# Nanobody design review: SsrA-binding protein

Target, bacterial SsrA-binding protein: MEIAVNRKARFNYEIVEDFEAGIALTGTEVKSLRQKKVNISDGYVLLRGPLVQLINCRIEPYEKGNIMNHDPLRPRNLLLKQKEIDRMRGKMHERGYALLPLKMYFKGRYVKVLIGLGKGKKSHDKRSSIREKDIRRDTEREMKDYK

Starting nanobody, numbered sequentially along its chain: QVQLVESGGGLVQAGGSLRLSCAASGNLSELAVMGWYRQTPGSQRELVATIIREDGKFAGNTNYVDSVKGRFTISGDNAKNTVYLQMSSLKPEDTAVYYCNLLQYDDDEPYLVNYWGQGTQVTVSS

Modelled complex:
């Protein structure tokens, strides 16, 4: 069952490969996700040393939550096998590649994120072009630090 | 569901060594990540090292932050469901409470759950 779809990703990137990941969430986040109160379109995935993280994915605070509510934009750890992480890392050393959330969904009872390895297209939208530069800059910084 | 118990902390001279252990009880998933974090007062917990459990075992899929590469080694004992952090060439800046972490699916939650141990103090004197 789909929770969110990043329609802009396929418009702005040629998706050459995808990976299914588990995602670390909190109880209040899942409650908001069941209401589909989430935006993944501005999100991206970073390889931060030994961590794989979903960045800039907004999950709205749960209205009935109290002081235990979540930070809407907190980084969220993803779980994949090492072979998948190594493949992502190998491609991310090449120019023009980004890791993007394509969709978030329930697979059975579990929340999953489909990550796309995308090669950027020439953008006709200035916002998309700026976004691609920001993703590339963040990615290149993290990859250099990992070495 | 899962409980993590750290041990092996203590006081050690700079340049010395310690071995931390994290014993996991309960059901470990076929795919999971275990790791060590550390924290000083007034700071956020920072990641130190990870080991990925795949197909029900720890098979040497390890990763480290730069500040500990070459000095710390994370490993797993599949028979004991225990993860170790071998710390060598210890420095005063390694002084912290060290926490074991497990990230996996739980029977009751539709998402990956973080499990934390109680922490074990490591103090490195100059």
């Amino acid at each position: 069952m789909e929770i969110a779809v990043n329609r802009k990703a396929r418009f702005n990137y040629e998706i050459v490969e995808d990976f299914e990941a588990g995602i670390a969430l909190t109880g209040t986040e899942v409650k908001s996700l069941r209401q589909k109160k989430v935006n993944i379109s501005d999100g991206y995935v970073l390889l931060r040393g030994p961590l794989v993280q979903l960045i800039n994915c907004r999950i709205e605070p749960y209205e009935k939550g109290n002081i235990m509510n979540h930070d809407p934009l907190r980084p969220r750890n993803l779980l994949l096998k090492q072979k998948e992480i190594d493949r992502m890392r190998g491609k991310m050393h090449e120019r023009g590649y980004a890791l993007l959330p394509l969709k978030m969904y329930f697979k059975g009872r579990y929340v999953k994120v489909l990550i796309g390895l995308g090669k950027g297209k020439k953008s006709h939208d200035k916002r998309s072009s700026i976004r691609e530069k920001d993703i590339r800059r963040d990615t290149e910084r993290e990859m250099k630090d990992y070495k | 569901q899962v409980q993590l118990v750290e041990s092996g902390g203590g006081l050690v001279q700079a340049g010395g060594s310690l071995r931390l252990s994290c014993a996991a009880s309960g059901n470990l998933s076929e795919l999971a990540v275990m790791g060590w974090y550390r924290q000083t007062p007034g700071s956020q917990r920072e990641l130190v090292a990870t080991i990925i459990r795949e197909d029900g075992k720890f098979a040497g899929n390890t990763n480290y932050v730069d500040s500990v590469k070459g000095r710390f080694t994370i490993s797993g004992d599949n028979a004991k469901n225990t993860v170790y952090l071998q710390m060598s060439s210890l420095k005063p800046e390694d002084t912290a409470v060290y926490y074991c972490n497990l990230l996996q699916y739980d029977d009751d939650e539709p998402y990956l759950v973080n499990y934390w141990g109680q922490g074990t103090q490591v103090t490195v004197s100059s």

All structures and outcomes here are computed predictions, untested by experiment.

## Step 1: p.Glu54Ala + p.Asp55Glu

In the binder's CDR2, Glu54 rests against target Lys81 and hydrogen-bonds to the Gln82 backbone, while Asp55 grazes Lys81. Predicted affinity decreases sharply. No reliable pose emerges, perhaps because alanine cannot supply that bond, though either edit could contribute.

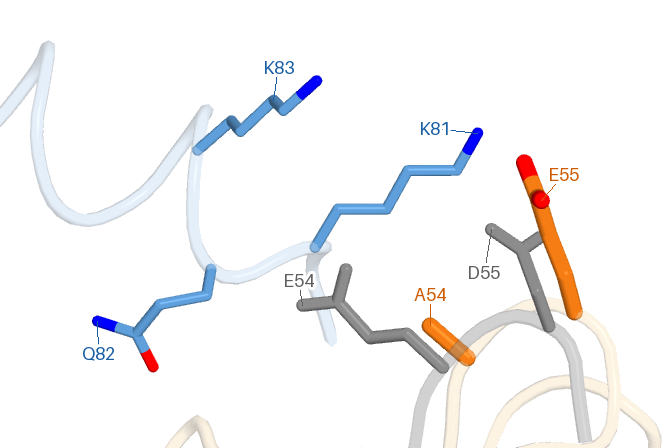
p.Glu54Ala + p.Asp55Glu, with old side chains gray, new ones orange, and target Lys81, Gln82 and Lys83 blue. These views use one predicted model apiece and draw its polar contacts as dashes; a bond that most other predictions lack is treated as absent in the text.

## Step 2: p.Ala32Thr + p.Tyr111Glu

Binder Ala32, in CDR1, brushes target Leu79. CDR3's Tyr111 lies against target Leu25, Thr26, Gly27 and Val30, hydrogen-bonding to the Gly27 backbone. The predicted loss is large. Placement becomes uncertain, and a charged glutamate plausibly suits this uncharged patch poorly.

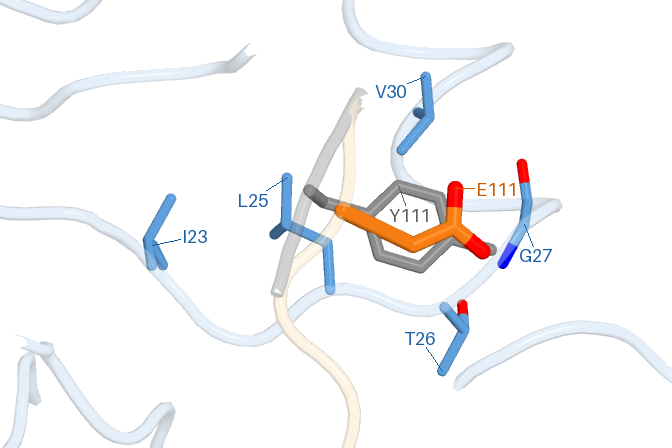
p.Tyr111Glu beside target Leu25, Thr26, Gly27 and Val30.

## Step 3: p.Arg53Tyr

Binder Arg53 has no consistent target contact. Predicted affinity is essentially unchanged, and the edit is not kept. Tyrosine likewise finds no partner, which may explain the tolerance. Elsewhere, binder Leu103 meets target Asn77 and binder Leu112 gains a backbone bond with target Leu25, without evident benefit.

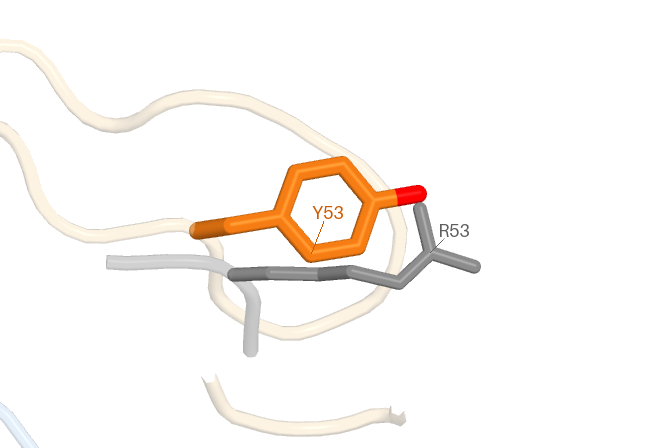
p.Arg53Tyr, with no target residue near enough to draw.

## Step 4: p.Pro110Tyr

Binder Pro110 sits against target Val30 and shares a backbone hydrogen bond with target Val111. The modelled interface deteriorates severely. No dependable pose remains, suggesting that the loop needs proline's rigidity or compactness.

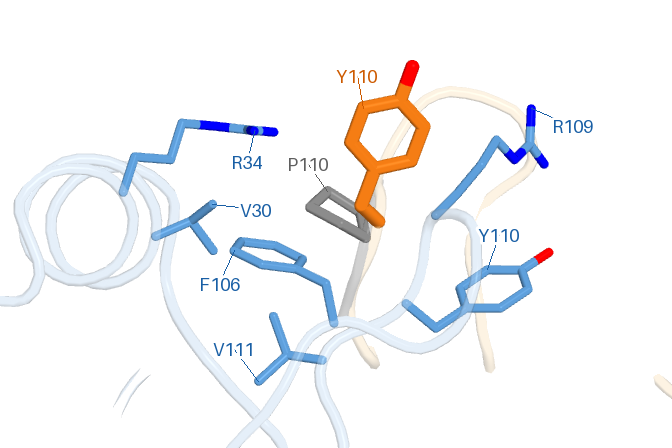
p.Pro110Tyr near target Val30, Arg34, Phe106 and Val111.

## Step 5: p.Ile52Val

Binder Ile52 leans on target Gln82. The edit is computed to be unfavorable. Valine only skims Gln82, probably because it is one carbon smaller and fills the space less well.

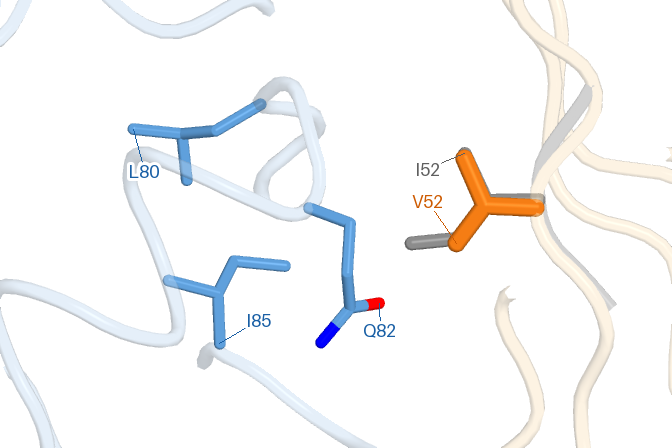
p.Ile52Val with target Leu80, Gln82 and Ile85.

## Step 6: p.Leu31Gly + p.Ala32Gly

Binder Leu31 covers target Leu79, Leu80 and Lys81, while its neighbor Ala32 grazes Leu79. The variant is far inferior by the score. It has no convincing pose; two glycines likely remove nonpolar surface and loosen CDR1.

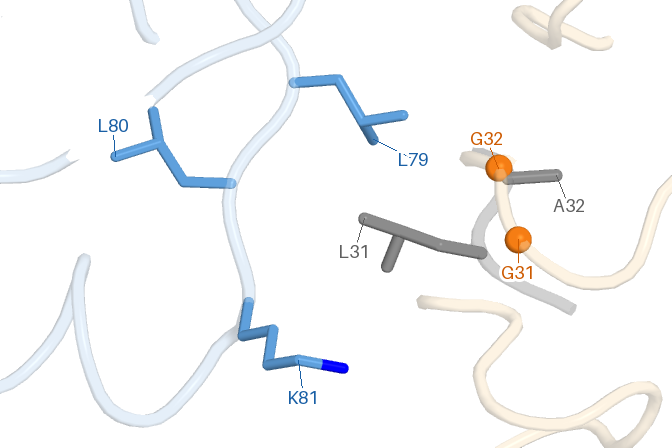
p.Leu31Gly + p.Ala32Gly opposite target Leu79, Leu80 and Lys81.

## Step 7: p.Ala32Gly + p.Leu112Pro

Binder Ala32 brushes target Leu79. Binder Leu112 contacts target Gly22, Ile23, Ala24 and Leu79, pairing backbones with Ile23. Predicted affinity decreases steeply. Gly32 still brushes Leu79, but Pro112 loses Ala24 and the backbone bond. Proline lacks an amide hydrogen and may disrupt strand pairing. New contacts from binder Asn61 to target Asp86 and binder Tyr105 to Leu79 do not compensate.

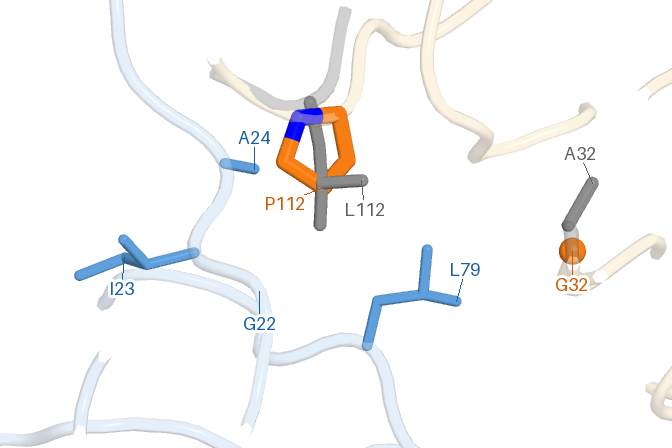
p.Ala32Gly + p.Leu112Pro with target Gly22, Ile23, Ala24 and Leu79.

## Step 8: p.Glu54Asp + p.Tyr105Arg

Binder Glu54 engages target Lys81 and Gln82; binder Tyr105 rests on target Tyr110 and hydrogen-bonds to target Lys112. The pair is computed to be strongly unfavorable. The binder cannot be placed reliably. Aspartate may fall short of Gln82, and arginine may be repelled by Lys112.

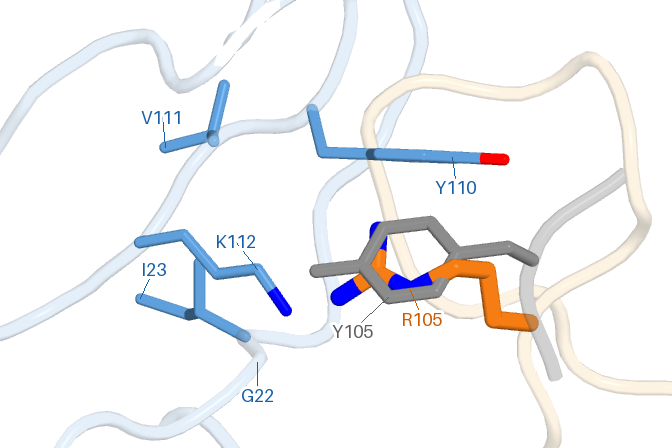
p.Tyr105Arg near target Tyr110, Val111 and Lys112.

## Step 9: p.Tyr111Trp + p.Leu112Glu

Binder Tyr111 covers the target's Gly27 patch, and binder Leu112 lies along target Gly22 to Ala24 and Leu79. A large predicted loss follows. With the pose unresolved, crowding by tryptophan and a charge against nonpolar surface are both possible causes.

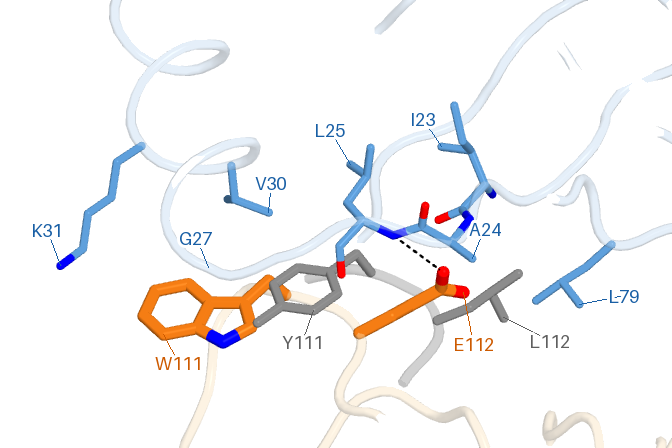
p.Tyr111Trp + p.Leu112Glu among target Ile23, Ala24, Gly27, Val30 and Leu79.

## Step 10: p.Glu54Arg

Binder Glu54 lies against target Lys81 and bonds to the Gln82 backbone. The modelled interface deteriorates greatly. No trustworthy pose is found. Arginine probably forfeits the hydrogen-bond acceptor while bringing positive charge toward lysine.

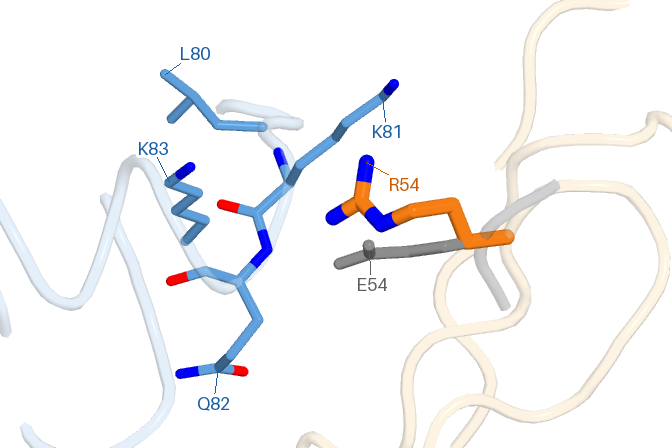
p.Glu54Arg laid onto the earlier design's pose, with target Leu80, Lys81, Gln82 and Lys83.

## Step 11: p.Leu112Ala + p.Asn114Gln

Binder Leu112 touches target Gly22 to Ala24 and Leu79, while binder Asn114 just reaches Ala24. Predicted affinity increases greatly, and this variant replaces the starting design as the incumbent.

Ala112 pairs backbones with both target Ile23 and Leu25. Gln114 settles against Ala24 and hydrogen-bonds to target Asn77. Binder Leu103 gains contact with Ala24 and Leu79, and binder Tyr105 trades its bond to target Lys112 for one to the Ile23 backbone. Alanine may let the backbones approach while glutamine adds reach, but neither edit can be credited alone.

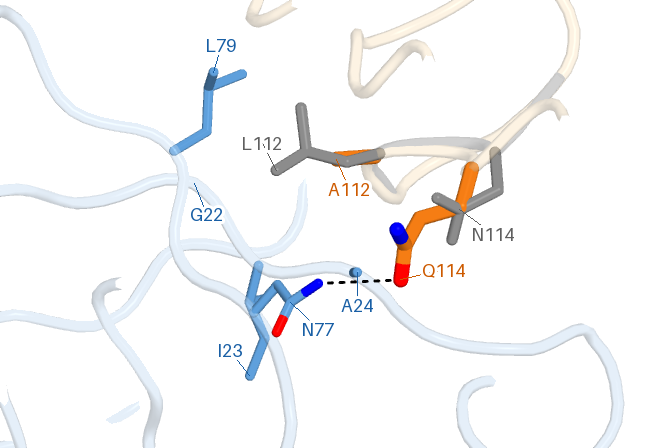
p.Leu112Ala + p.Asn114Gln with target Ile23, Ala24, Asn77 and Leu79.

## Step 12: p.Leu31Gly + p.Tyr111Phe

In the incumbent, Leu31 contacts target Leu79 and Lys81, and Tyr111 covers and bonds to the target's Gly27 patch. The result is much inferior by the score. Phe111 keeps the ring contacts without the bond, Gly31 scarcely reaches Leu79, and binder Ala112 now meets that residue. Losing leucine's nonpolar bulk is a plausible cause.

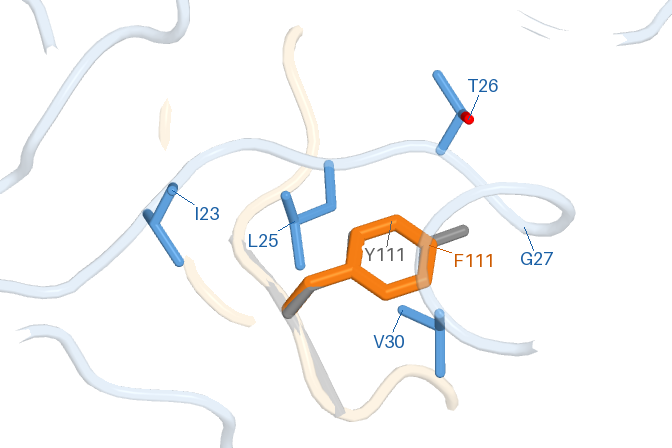
p.Tyr111Phe against target Leu25, Thr26, Gly27 and Val30.

## Step 13: p.Glu54Asp + p.Tyr111Val

Binder Glu54 and Tyr111 hydrogen-bond to the target backbone at Gln82 and Gly27, respectively. Predicted affinity decreases markedly. The pose is uncertain; either shortened side chain may fail to span its gap.

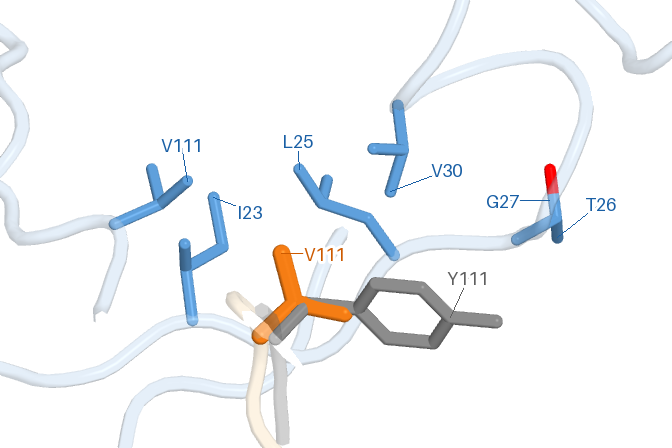
p.Tyr111Val near target Leu25, Thr26, Gly27 and Val30.

## Step 14: p.Val33Arg

CDR1's Val33 rests on target Leu79. The edit brings a predicted gain and joins the incumbent. Arg33 only grazes target Asn77 and Leu79, so its own contacts do not explain the result. A small shift may: binder Ile52 reaches target Ile85 and binder Asn61 bonds to target Asp86, although binder Leu103 leaves target Ala24 and binder Ala112 loses its bond to target Leu25.

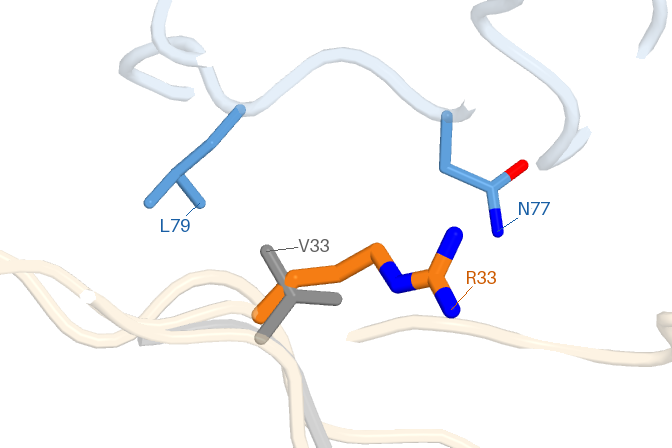
p.Val33Arg beside target Asn77 and Leu79.

## Step 15: p.Tyr111Phe

Binder Tyr111 lies on target Leu25 to Gly27 and Val30, bonding to the Gly27 backbone. The edit is computed to be roughly neutral, and the incumbent keeps tyrosine. Phenylalanine loses only the bond, suggesting that the ring matters more than the hydroxyl and that the loss in step 12 comes mainly from p.Leu31Gly.

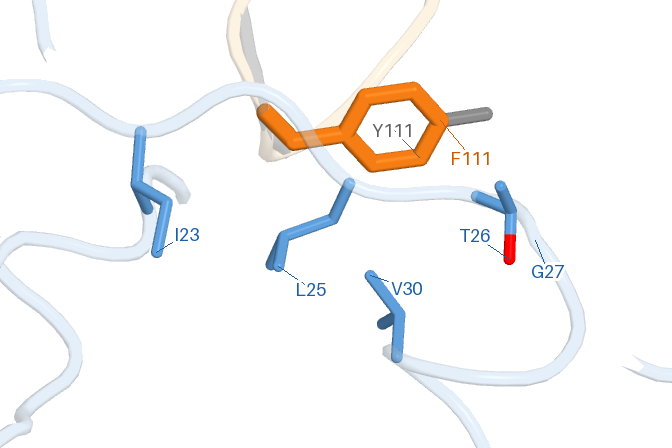
p.Tyr111Phe with target Ile23, Leu25, Thr26, Gly27 and Val30.

## Step 16: p.Tyr105Phe + p.Pro110Glu

Binder Tyr105 contacts target Gly22, Leu79, Tyr110 and Lys112, and bonds to the Ile23 and Val111 backbones. Binder Pro110 meets target Val30 and Val111. The modelled interface deteriorates drastically. Neither replacement holds a consistent target contact. Removing the hydroxyl, exchanging proline for a flexible charged residue, or both may dislodge CDR3.

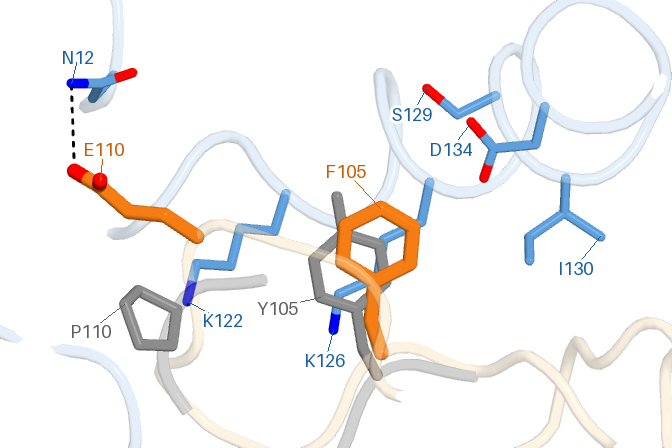
p.Tyr105Phe + p.Pro110Glu, with the old binder laid onto the new pose near target Asn12, Lys122, Lys126, Ser129, Ile130 and Asp134.

## Step 17: p.Ile52Thr + p.Tyr111Phe

Binder Ile52 nestles against target Lys81, Gln82 and Ile85, while binder Tyr111 occupies the target's Gly27 patch. The predicted loss is large. Phe111 behaves as before, but Thr52 only skims Gln82. Binder Asn61, Asn63 and Asp107 lose polar links to target Asp86, Arg89 and Arg109, respectively, though binder Leu31 gains target Leu80. Since p.Tyr111Phe alone is neutral, the smaller, more polar threonine is the likely cause.

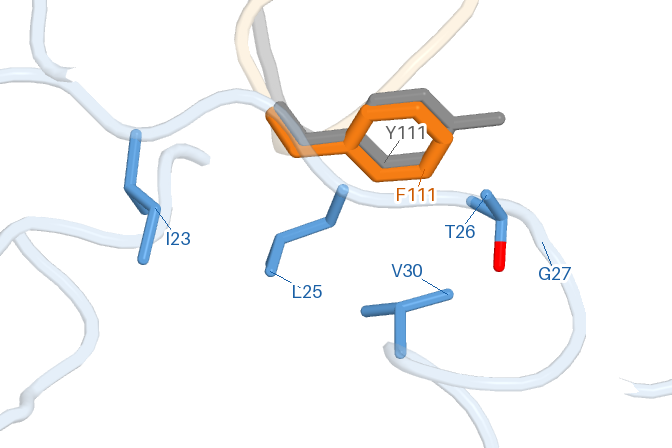
p.Tyr111Phe facing target Leu25, Thr26, Gly27 and Val30.

## The final design

The best design overall carries p.Val33Arg + p.Leu112Ala + p.Asn114Gln. It is far superior to the start by the score, and its interface is predicted with confidence.

Final sequence: QVQLVESGGGLVQAGGSLRLSCAASGNLSELARMGWYRQTPGSQRELVATIIREDGKFAGNTNYVDSVKGRFTISGDNAKNTVYLQMSSLKPEDTAVYYCNLLQYDDDEPYAVQYWGQGTQVTVSS

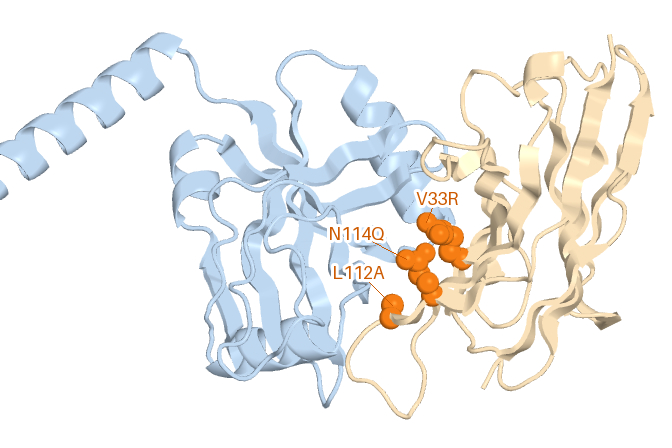
The final complex, with the target pale blue, the binder pale orange and side chains that differ from the start as orange spheres.

## What this target wants from a binder

The predictions favor a CDR3 that pairs its backbone with target Ile23 and Val111. On the binder, that goes with proline at 110, tyrosine or phenylalanine at 111 over the target's Gly27 patch, and small Ala112 together with Gln114. Binder Tyr105 bonds to both target strands and looks worth keeping, although it is never edited alone. Binder Asp107 adds a salt bridge to target Arg109.

Around target Leu79 to Ile85, the models favor nonpolar bulk at binder Leu31 and Ile52, an acidic Glu54, and arginine over valine at 33. Framework residues add contacts that no edit tests: Leu47 and Thr50 on target Pro50, and Asn61 and Asn63 with target Asp86 and Arg89.

The predictions argue against shrinking binder position 52, reversing the charge at 54 or placing a large ring at 110. On evidence from paired edits only, they also disfavor glycine at 31, nonaromatic residues at 111, and proline or glutamate at 112.